Replacements in a minibinder against a cytochrome b5 heme-binding domain

The target was a cytochrome b5 heme-binding domain-containing protein from Eumetazoa, possibly a single domain of it.

Target sequence: MEELPSKQRQFTLDLVSEHSNETSCWIVVNDMVYDVTSFLDKHPGGSDVVLEHAGTDATVAFEDKGHSKYGVKLLEKYIIGELIEVS

Starting design, a 69-residue minibinder: SARALLRDAINFFAFFYGDEGARQALNNPEAQRARRDFKREIEEKDLSDEEKVDAMARLIDEIAEILRQ

Backbone model:
């Protein structure tokens, strides 16, 4: 198992889809991959809504919230790499 | 503007914690206080874009902690 290089690792959607649970949760937004597992730990007001997107492309759901450039920059703090197409 | 940044922070919170979590972030008195302090910081300091994003991240974490209680 290789260590991740800096920030520019490449992932297939098949690999991303394996990270769809409470111990490892990745999402794709605009072809970039984010590790958002820390958001799953505890929230007293509701379910883990992000689990509905875990292991999938959440671009539409994220953009439906109406984020500006600051919301996108905030998400970038959790970036782990980019999505590559399988074909 | 500080209001736009607050909206972004709440929308970010809603994506991860749901609409109920976001409603609590808007209505909880301690969360309201945290949001007022954030607004003051943005309005009174000459923050760079990166500093504003860092402040947003801190606000979101603070609200999540408040609501966890």

Every structure and effect described here came from computational prediction, and none was confirmed by experiment.

The starting design met the target mainly through its first and fourth helices. On the first, binder F12, F15, F16 and Y17 lay against a largely hydrophobic surface that included target I27, V36, F39, F62 and L74. On the fourth, binder V53 and M56 rested on target L74. Binder D19, D49 and D54 formed salt bridges with target K65, K69 and K77, respectively. Each candidate was built on and compared with the baseline, the best design up to that point. All replacements were in the binder.

Candidate 1. Introduced into the baseline, D to F at position 61 produced a predicted gain in binding. The aspartate, on the fourth helix, had made no lasting contact, whereas the new ring lay against target F39 and K42. An aromatic neighbor and the hydrocarbon stem of a lysine both offer nonpolar surface, which probably suited the ring. This candidate became the baseline.

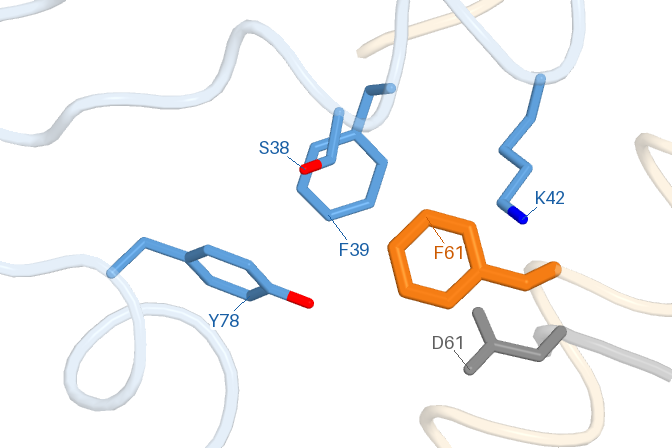
D to F at binder position 61 near target S38, F39, K42 and Y78, with the old side chain gray, the new one orange and target residues blue. In every panel, a dashed line is a polar contact in that particular model; the text counts only contacts that most of the models share.

Candidate 2. With D to N at position 8, F to Y at 16 and F to L at 61, predicted binding deteriorated sharply. Binder N8 still hydrogen-bonded to target S68, binder Y16 still touched target V36 and F39, and binder L61 kept the phenylalanine's partners. These nearly unchanged contacts did not explain the loss, and the baseline stood.

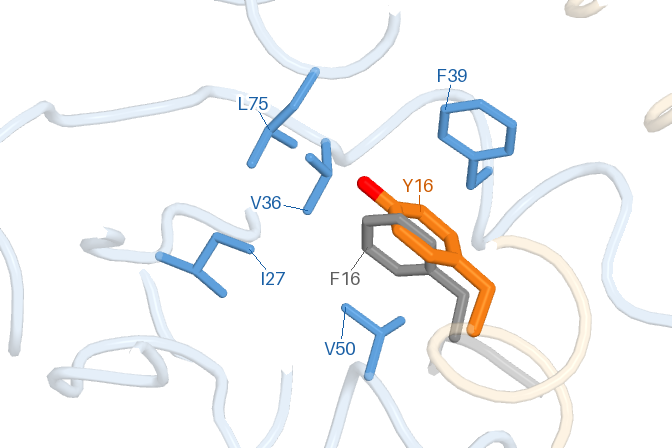
F to Y at binder position 16, with target I27, V36, F39, V50 and L75.

Candidate 3. The predicted effect of A to Y at position 14, E to A at 50 and M to L at 56 was strongly detrimental. In the baseline, binder A14 sat against target K65, binder E50 grazed target K77, and binder M56 covered target Y70 and L74. The candidate could not be placed reliably on the target, so no single cause could be identified. It was dropped.

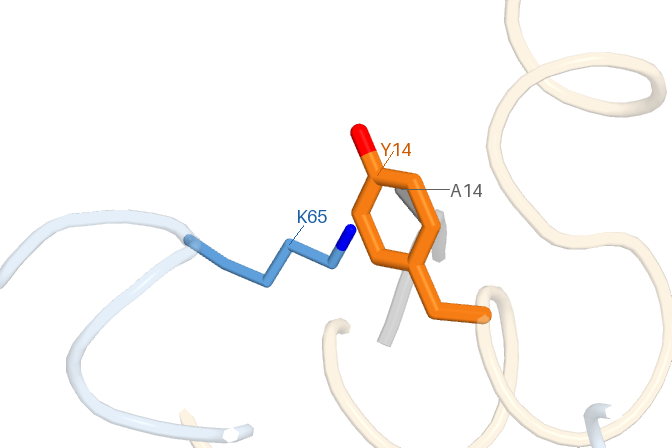
A to Y at binder position 14 beside target K65, with the candidate laid onto the earlier design's pose.

Candidate 4. Introduced together, F to Y at position 12, D to Y at 19 and V to E at 53 produced a large predicted loss. Binder F12 had nestled among target F39, F62, G71, L74 and L75, binder D19 had paired with target K65, and binder V53 had touched target Y70, K73 and L74. Adding polar groups at nonpolar contacts while removing a salt bridge could have been costly, but the binding arrangement was too uncertain to tell. The baseline was kept.

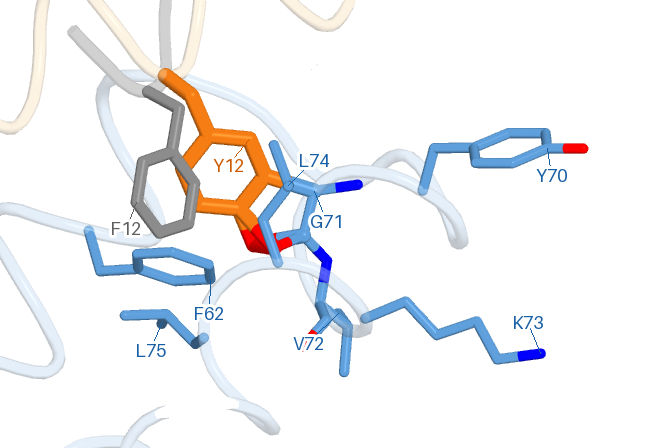
F to Y at binder position 12, with target F62, G71, L74 and L75 among the residues drawn.

Candidate 5. With A to E at position 57, predicted binding improved. The alanine, on the fourth helix, had only brushed target L74. The glutamate lay along that leucine, formed a salt bridge with target K77 and hydrogen-bonded to target Y78. Its nonpolar stem and charged tip seemed well matched to this mixed surface. On the first helix, binder F13 also gained contact with target P44. The replacement was carried forward.

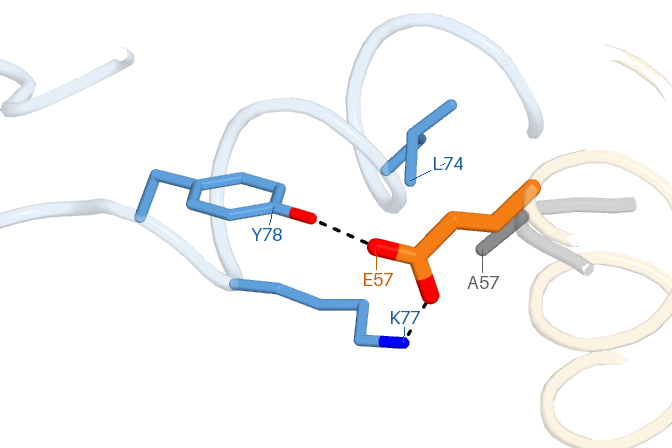
A to E at binder position 57, with target L74, K77 and Y78.

Candidate 6. The effect of A to F at position 64 on predicted binding was detrimental. The alanine, late in the fourth helix, had fitted against target loop residues K42 and P44. The ring met target D41 instead, and binder F13 and F16 lost contacts too. The site probably had too little room for a ring, and the baseline kept its alanine.

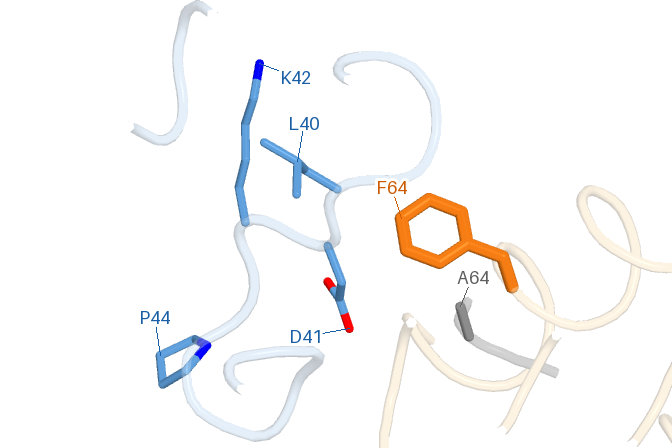
A to F at binder position 64, with target L40, D41, K42 and P44.

Candidate 7. Introduced into the baseline, Y to A at position 17, D to K at 54 and E to V at 57 produced a steep fall in predicted binding. Binder Y17 had hydrogen-bonded to the backbone of target F39 and touched target H43, P44 and L51, while both acids had paired with target K77. The new side chains could not supply those polar bonds, a plausible cause, although no dependable model of the complex emerged. None was retained.

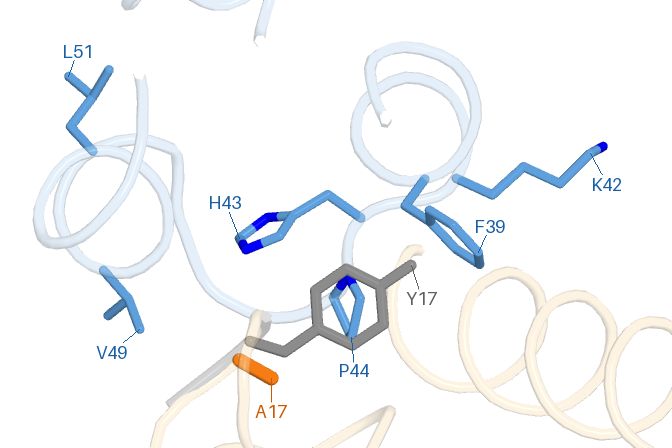
Y to A at binder position 17, with target F39, H43, P44 and L51 among the residues drawn.

Candidate 8. With V to Q at position 53 and R to F at 68, predicted binding deteriorated greatly. Binder Q53 gained a hydrogen bond to the backbone of target L74 but lost the valine's packing against that residue and target Y70. In the binder's terminal loop, F68 touched target G45, giving up the arginine's contact with target P44 and its bond to the backbone of target D41. Either change could have been responsible, and the baseline stood.

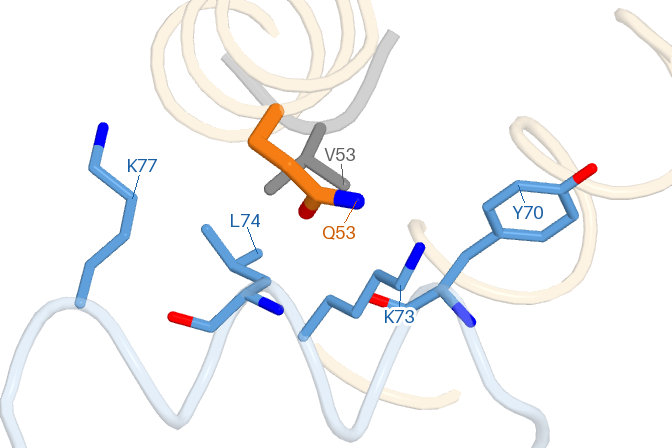
V to Q at binder position 53, with target Y70, K73, L74 and K77.

Candidate 9. The predicted effect of D to E at position 8, F to E at 61 and A to L at 64 was unfavorable. Binder E8 kept a hydrogen bond to target S68 but lost the aspartate's bonds to the target backbone. Binder L64 touched target H43 in place of P44. Binder E61 found no stable partner, so the ring's packing on target F39 and K42 was gone, a likely contributor given candidate 1. The candidate was set aside.

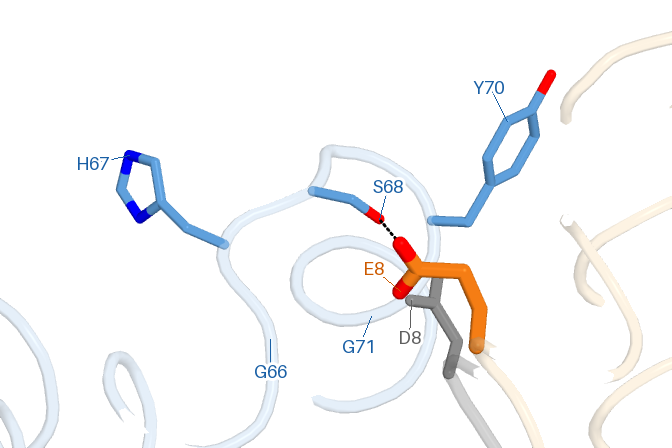
D to E at binder position 8, with target G66, H67, S68, Y70 and G71.

Candidate 10. Introduced together, D to Q at position 19 and A to W at 64 produced a predicted loss. Binder Q19, on the second helix, merely skimmed target K65 where the aspartate had formed a salt bridge. Binder W64 left target K42 and P44 for faint contact with target D41 and G46. This fitted a preference for a small residue at 64, though the lost charge pair may also have mattered. The baseline was unchanged.

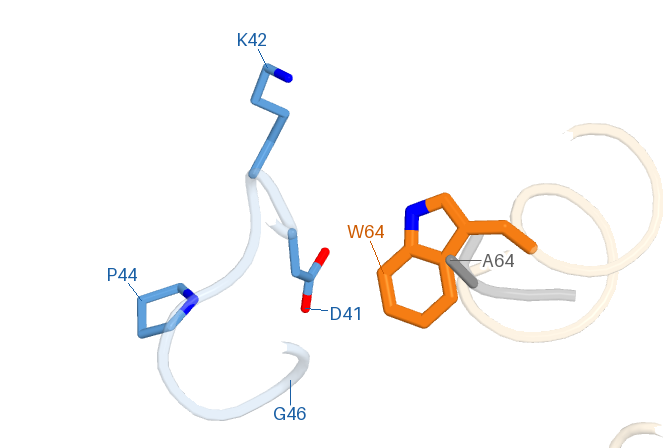
A to W at binder position 64, with target D41, K42, P44 and G46.

Candidate 11. With F to I at position 16, Q to R at 24 and E to D at 65, predicted binding improved. Binder I16 kept nonpolar contact with target V36, F39 and L51 but lost target I27 and a backbone bond to target E52. Neither old residue at 24 or 65 had engaged the target consistently. Now binder R24 reached from the second helix to hydrogen-bond with the backbone of target P44, and binder D65 came lightly against target K42. Their separate contributions were unknown, and all three entered the baseline.

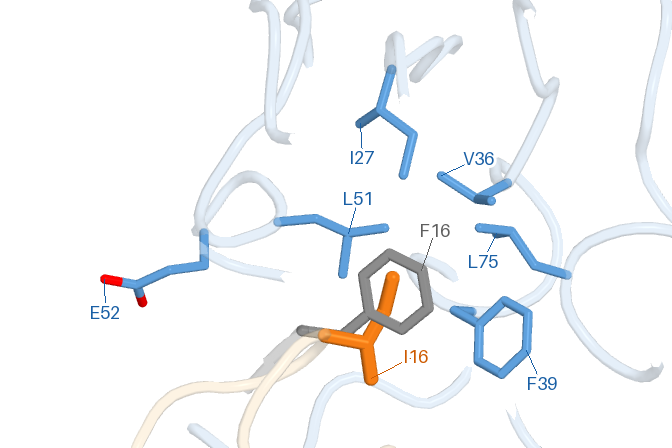
F to I at binder position 16, with target I27, V36, F39, L51, E52 and L75.

Candidate 12. The effect of D to E at position 8 and F to L at 15 was predicted to be detrimental. Binder E8 extended the aspartate's contacts to target H67 and G71. Binder L15 held target A61 and F62 but lost the ring's reach to target I27, H53 and A58, and binder F12 lost contacts as well. Thinner hydrophobic packing may have outweighed the added hydrogen bonds. Neither replacement was kept.

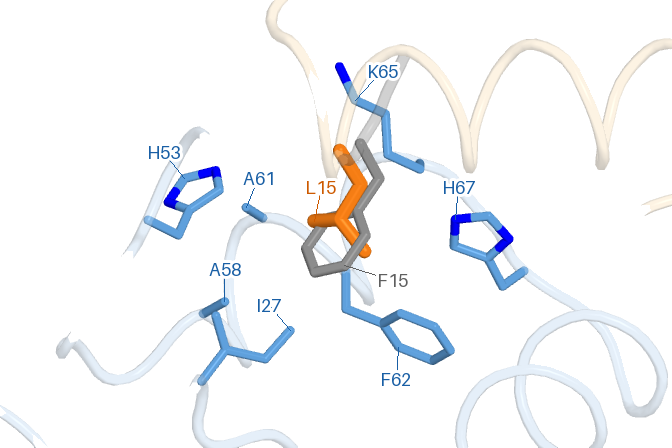
F to L at binder position 15, with target I27, H53, A58, A61 and F62 among the residues drawn.

Candidate 13. Introduced alone, I to N at position 16 produced essentially no net change in predicted binding. The asparagine still touched target F39 but lost target V36 and L51, while its main chain hydrogen-bonded to that of target V49 and V50. Those bonds may have offset the lost packing. The baseline kept its isoleucine.

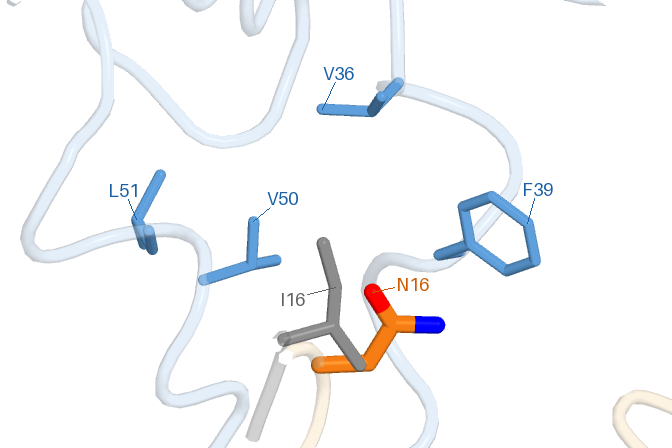
I to N at binder position 16, with target V36, F39, V50 and L51.

Candidate 14. With D to A at position 8 and M to N at 56, predicted binding improved. Binder A8 gave up the hydrogen bond to target S68, and binder N56 only grazed target Y70 where the methionine had covered Y70 and L74. These losses did not explain the gain. However, binder F15 now met target V50, and binder I16 formed backbone bonds with target V49 and V50, so the smaller side chains may have let the interface settle differently. Both were carried forward.

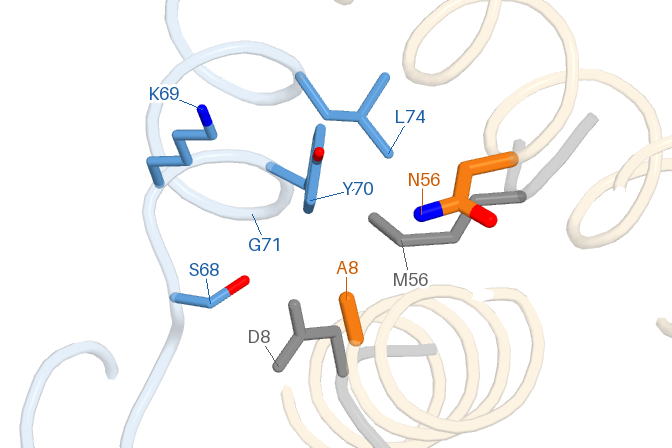
D to A at binder position 8 and M to N at 56, with target S68, K69, Y70, G71 and L74.

Candidate 15. The predicted effect of L to Y at position 5, I to M at 16 and K to Q at 52 was strongly detrimental. Binder Y5 stayed on target Y70, and binder M16 added target V36 to the isoleucine's contacts. Binder Q52 lost the lysine's contact with target Y70, while binder V53 also left that ring and binder D49 lost its salt bridge to target K69. Disruption around this patch may have contributed. The baseline stood.

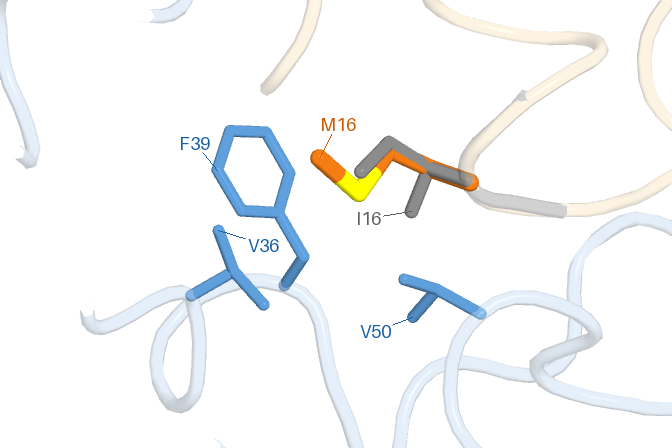
I to M at binder position 16, with target V36, F39 and V50.

Candidate 16. Introduced into the baseline, I to M at position 16, E to A at 20 and E to D at 50 produced a predicted loss. Binder D50 gained a salt bridge to target K73 where the glutamate had had no regular partner. However, binder M16 reached target V36 while losing the backbone bonds to target V49 and V50, and binder A20 lost contact with target G45. The new charge pair apparently could not compensate, and the candidate was dropped.

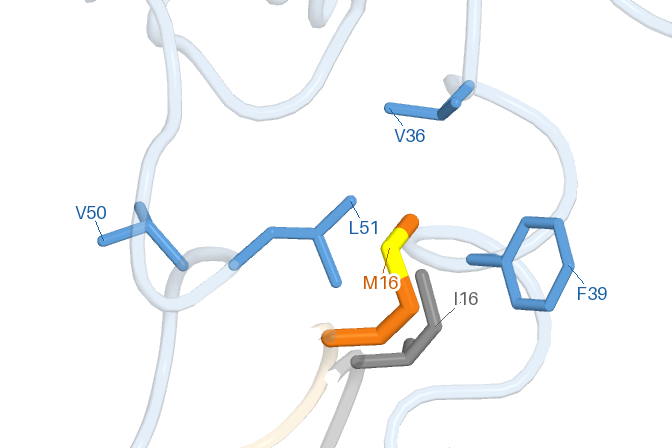
I to M at binder position 16, with target V36, F39, V50 and L51.

Candidate 17. With Y to L at position 17 and E to H at 20, predicted binding deteriorated sharply. Binder Y17 had bonded to the backbone of target F39 and lain against target F39, P44 and D48. The leucine, with neither ring nor hydroxyl, only brushed target S47, D48 and V49, and binder H20 lost the contact with target G45. As in candidate 7, the tyrosine seemed important, though it was never replaced alone. The baseline was kept.

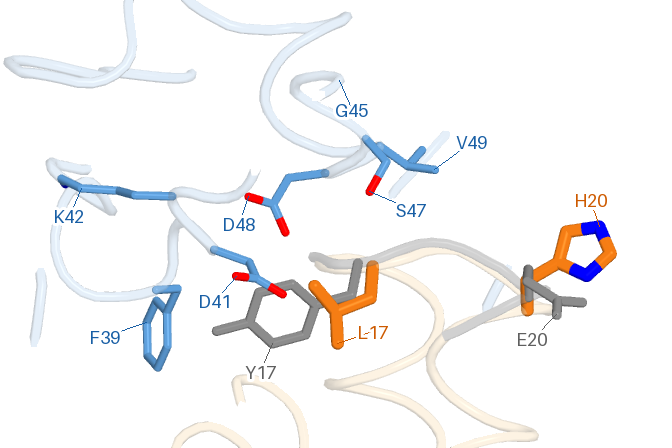
Y to L at binder position 17 and E to H at 20, with target F39, G45, S47, D48 and V49 among the residues drawn.

Candidate 18. The effect of L to T at position 67 on predicted binding was unfavorable. The leucine, at the end of the fourth helix, had rested on target P44, which the shorter, more polar threonine did not hold. Binder F13 and Y17 also lost that proline, suggesting that the leucine supported a small nonpolar cluster. The leucine stayed.

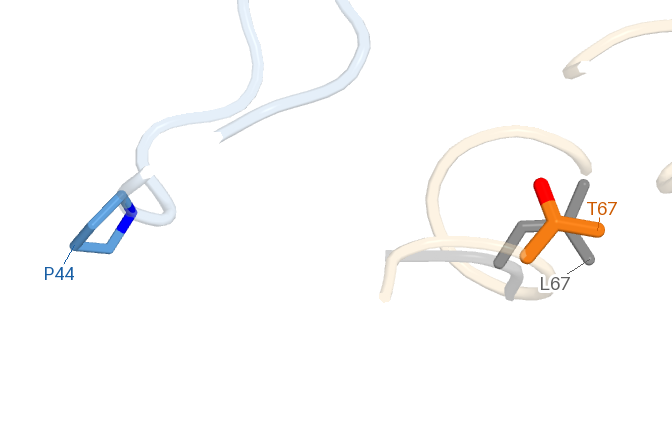
L to T at binder position 67, with target P44.

Candidate 19. Introduced alone, F to L at position 12 produced a large predicted loss. The ring had touched target F39, F62, H67, G71, L74 and L75, whereas the leucine kept only L74. Hydrophobicity alone was apparently insufficient, and the pocket seemed to need the ring's size and shape. The baseline was retained.

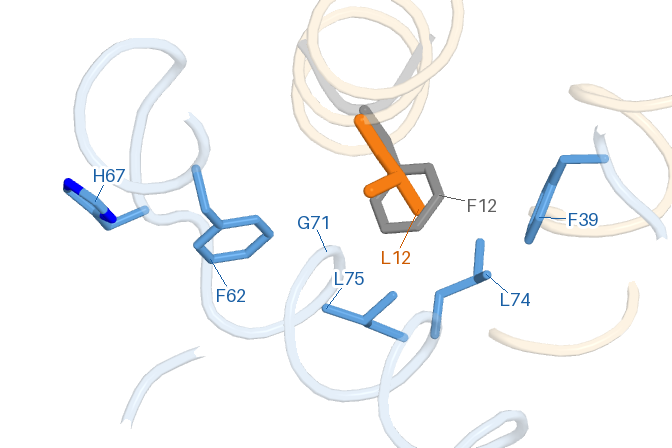
F to L at binder position 12, with target F39, F62, H67, G71, L74 and L75.

The best design overall was candidate 14, which had a confidently modelled interface and was predicted to bind far better than the start. It carried D to A at position 8, F to I at 16, Q to R at 24, M to N at 56, A to E at 57, D to F at 61 and E to D at 65.

Final sequence: SARALLRAAINFFAFIYGDEGARRALNNPEAQRARRDFKREIEEKDLSDEEKVDANERLIFEIADILRQ

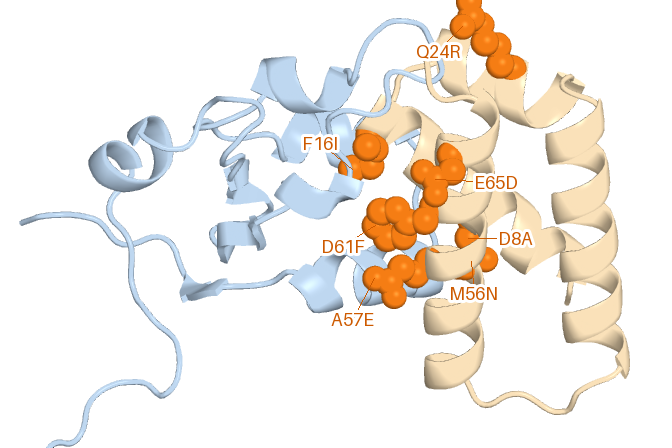
The final complex, with the target pale blue, the binder pale orange and the side chains that differ from the start shown as orange spheres.

For this target, the predictions favored an aromatic core on the binder's first helix. The clearest case was F12, in the pocket lined by target F39, F62, L74 and L75. Binder F15 near target I27 and F62, and binder Y17 bonded to the backbone of target F39, also appeared valuable, though both were changed only alongside other positions. Position 16 accepted isoleucine or asparagine about equally, while positions 8 and 56 did well with smaller side chains introduced together.

On the fourth helix, the predictions favored phenylalanine at 61 against target F39 and K42, glutamate at 57 reaching target K77 and Y78, a small residue at 64 and leucine at 67 over target P44. With less direct evidence, they supported valine at 53 and acids at 19, 49, 54 and 65 facing the target's lysines. They argued against shrinking the core rings at 12, 15 and 17, adding bulk at 64, and trading established nonpolar packing for polar side chains at 53, 61 or 67.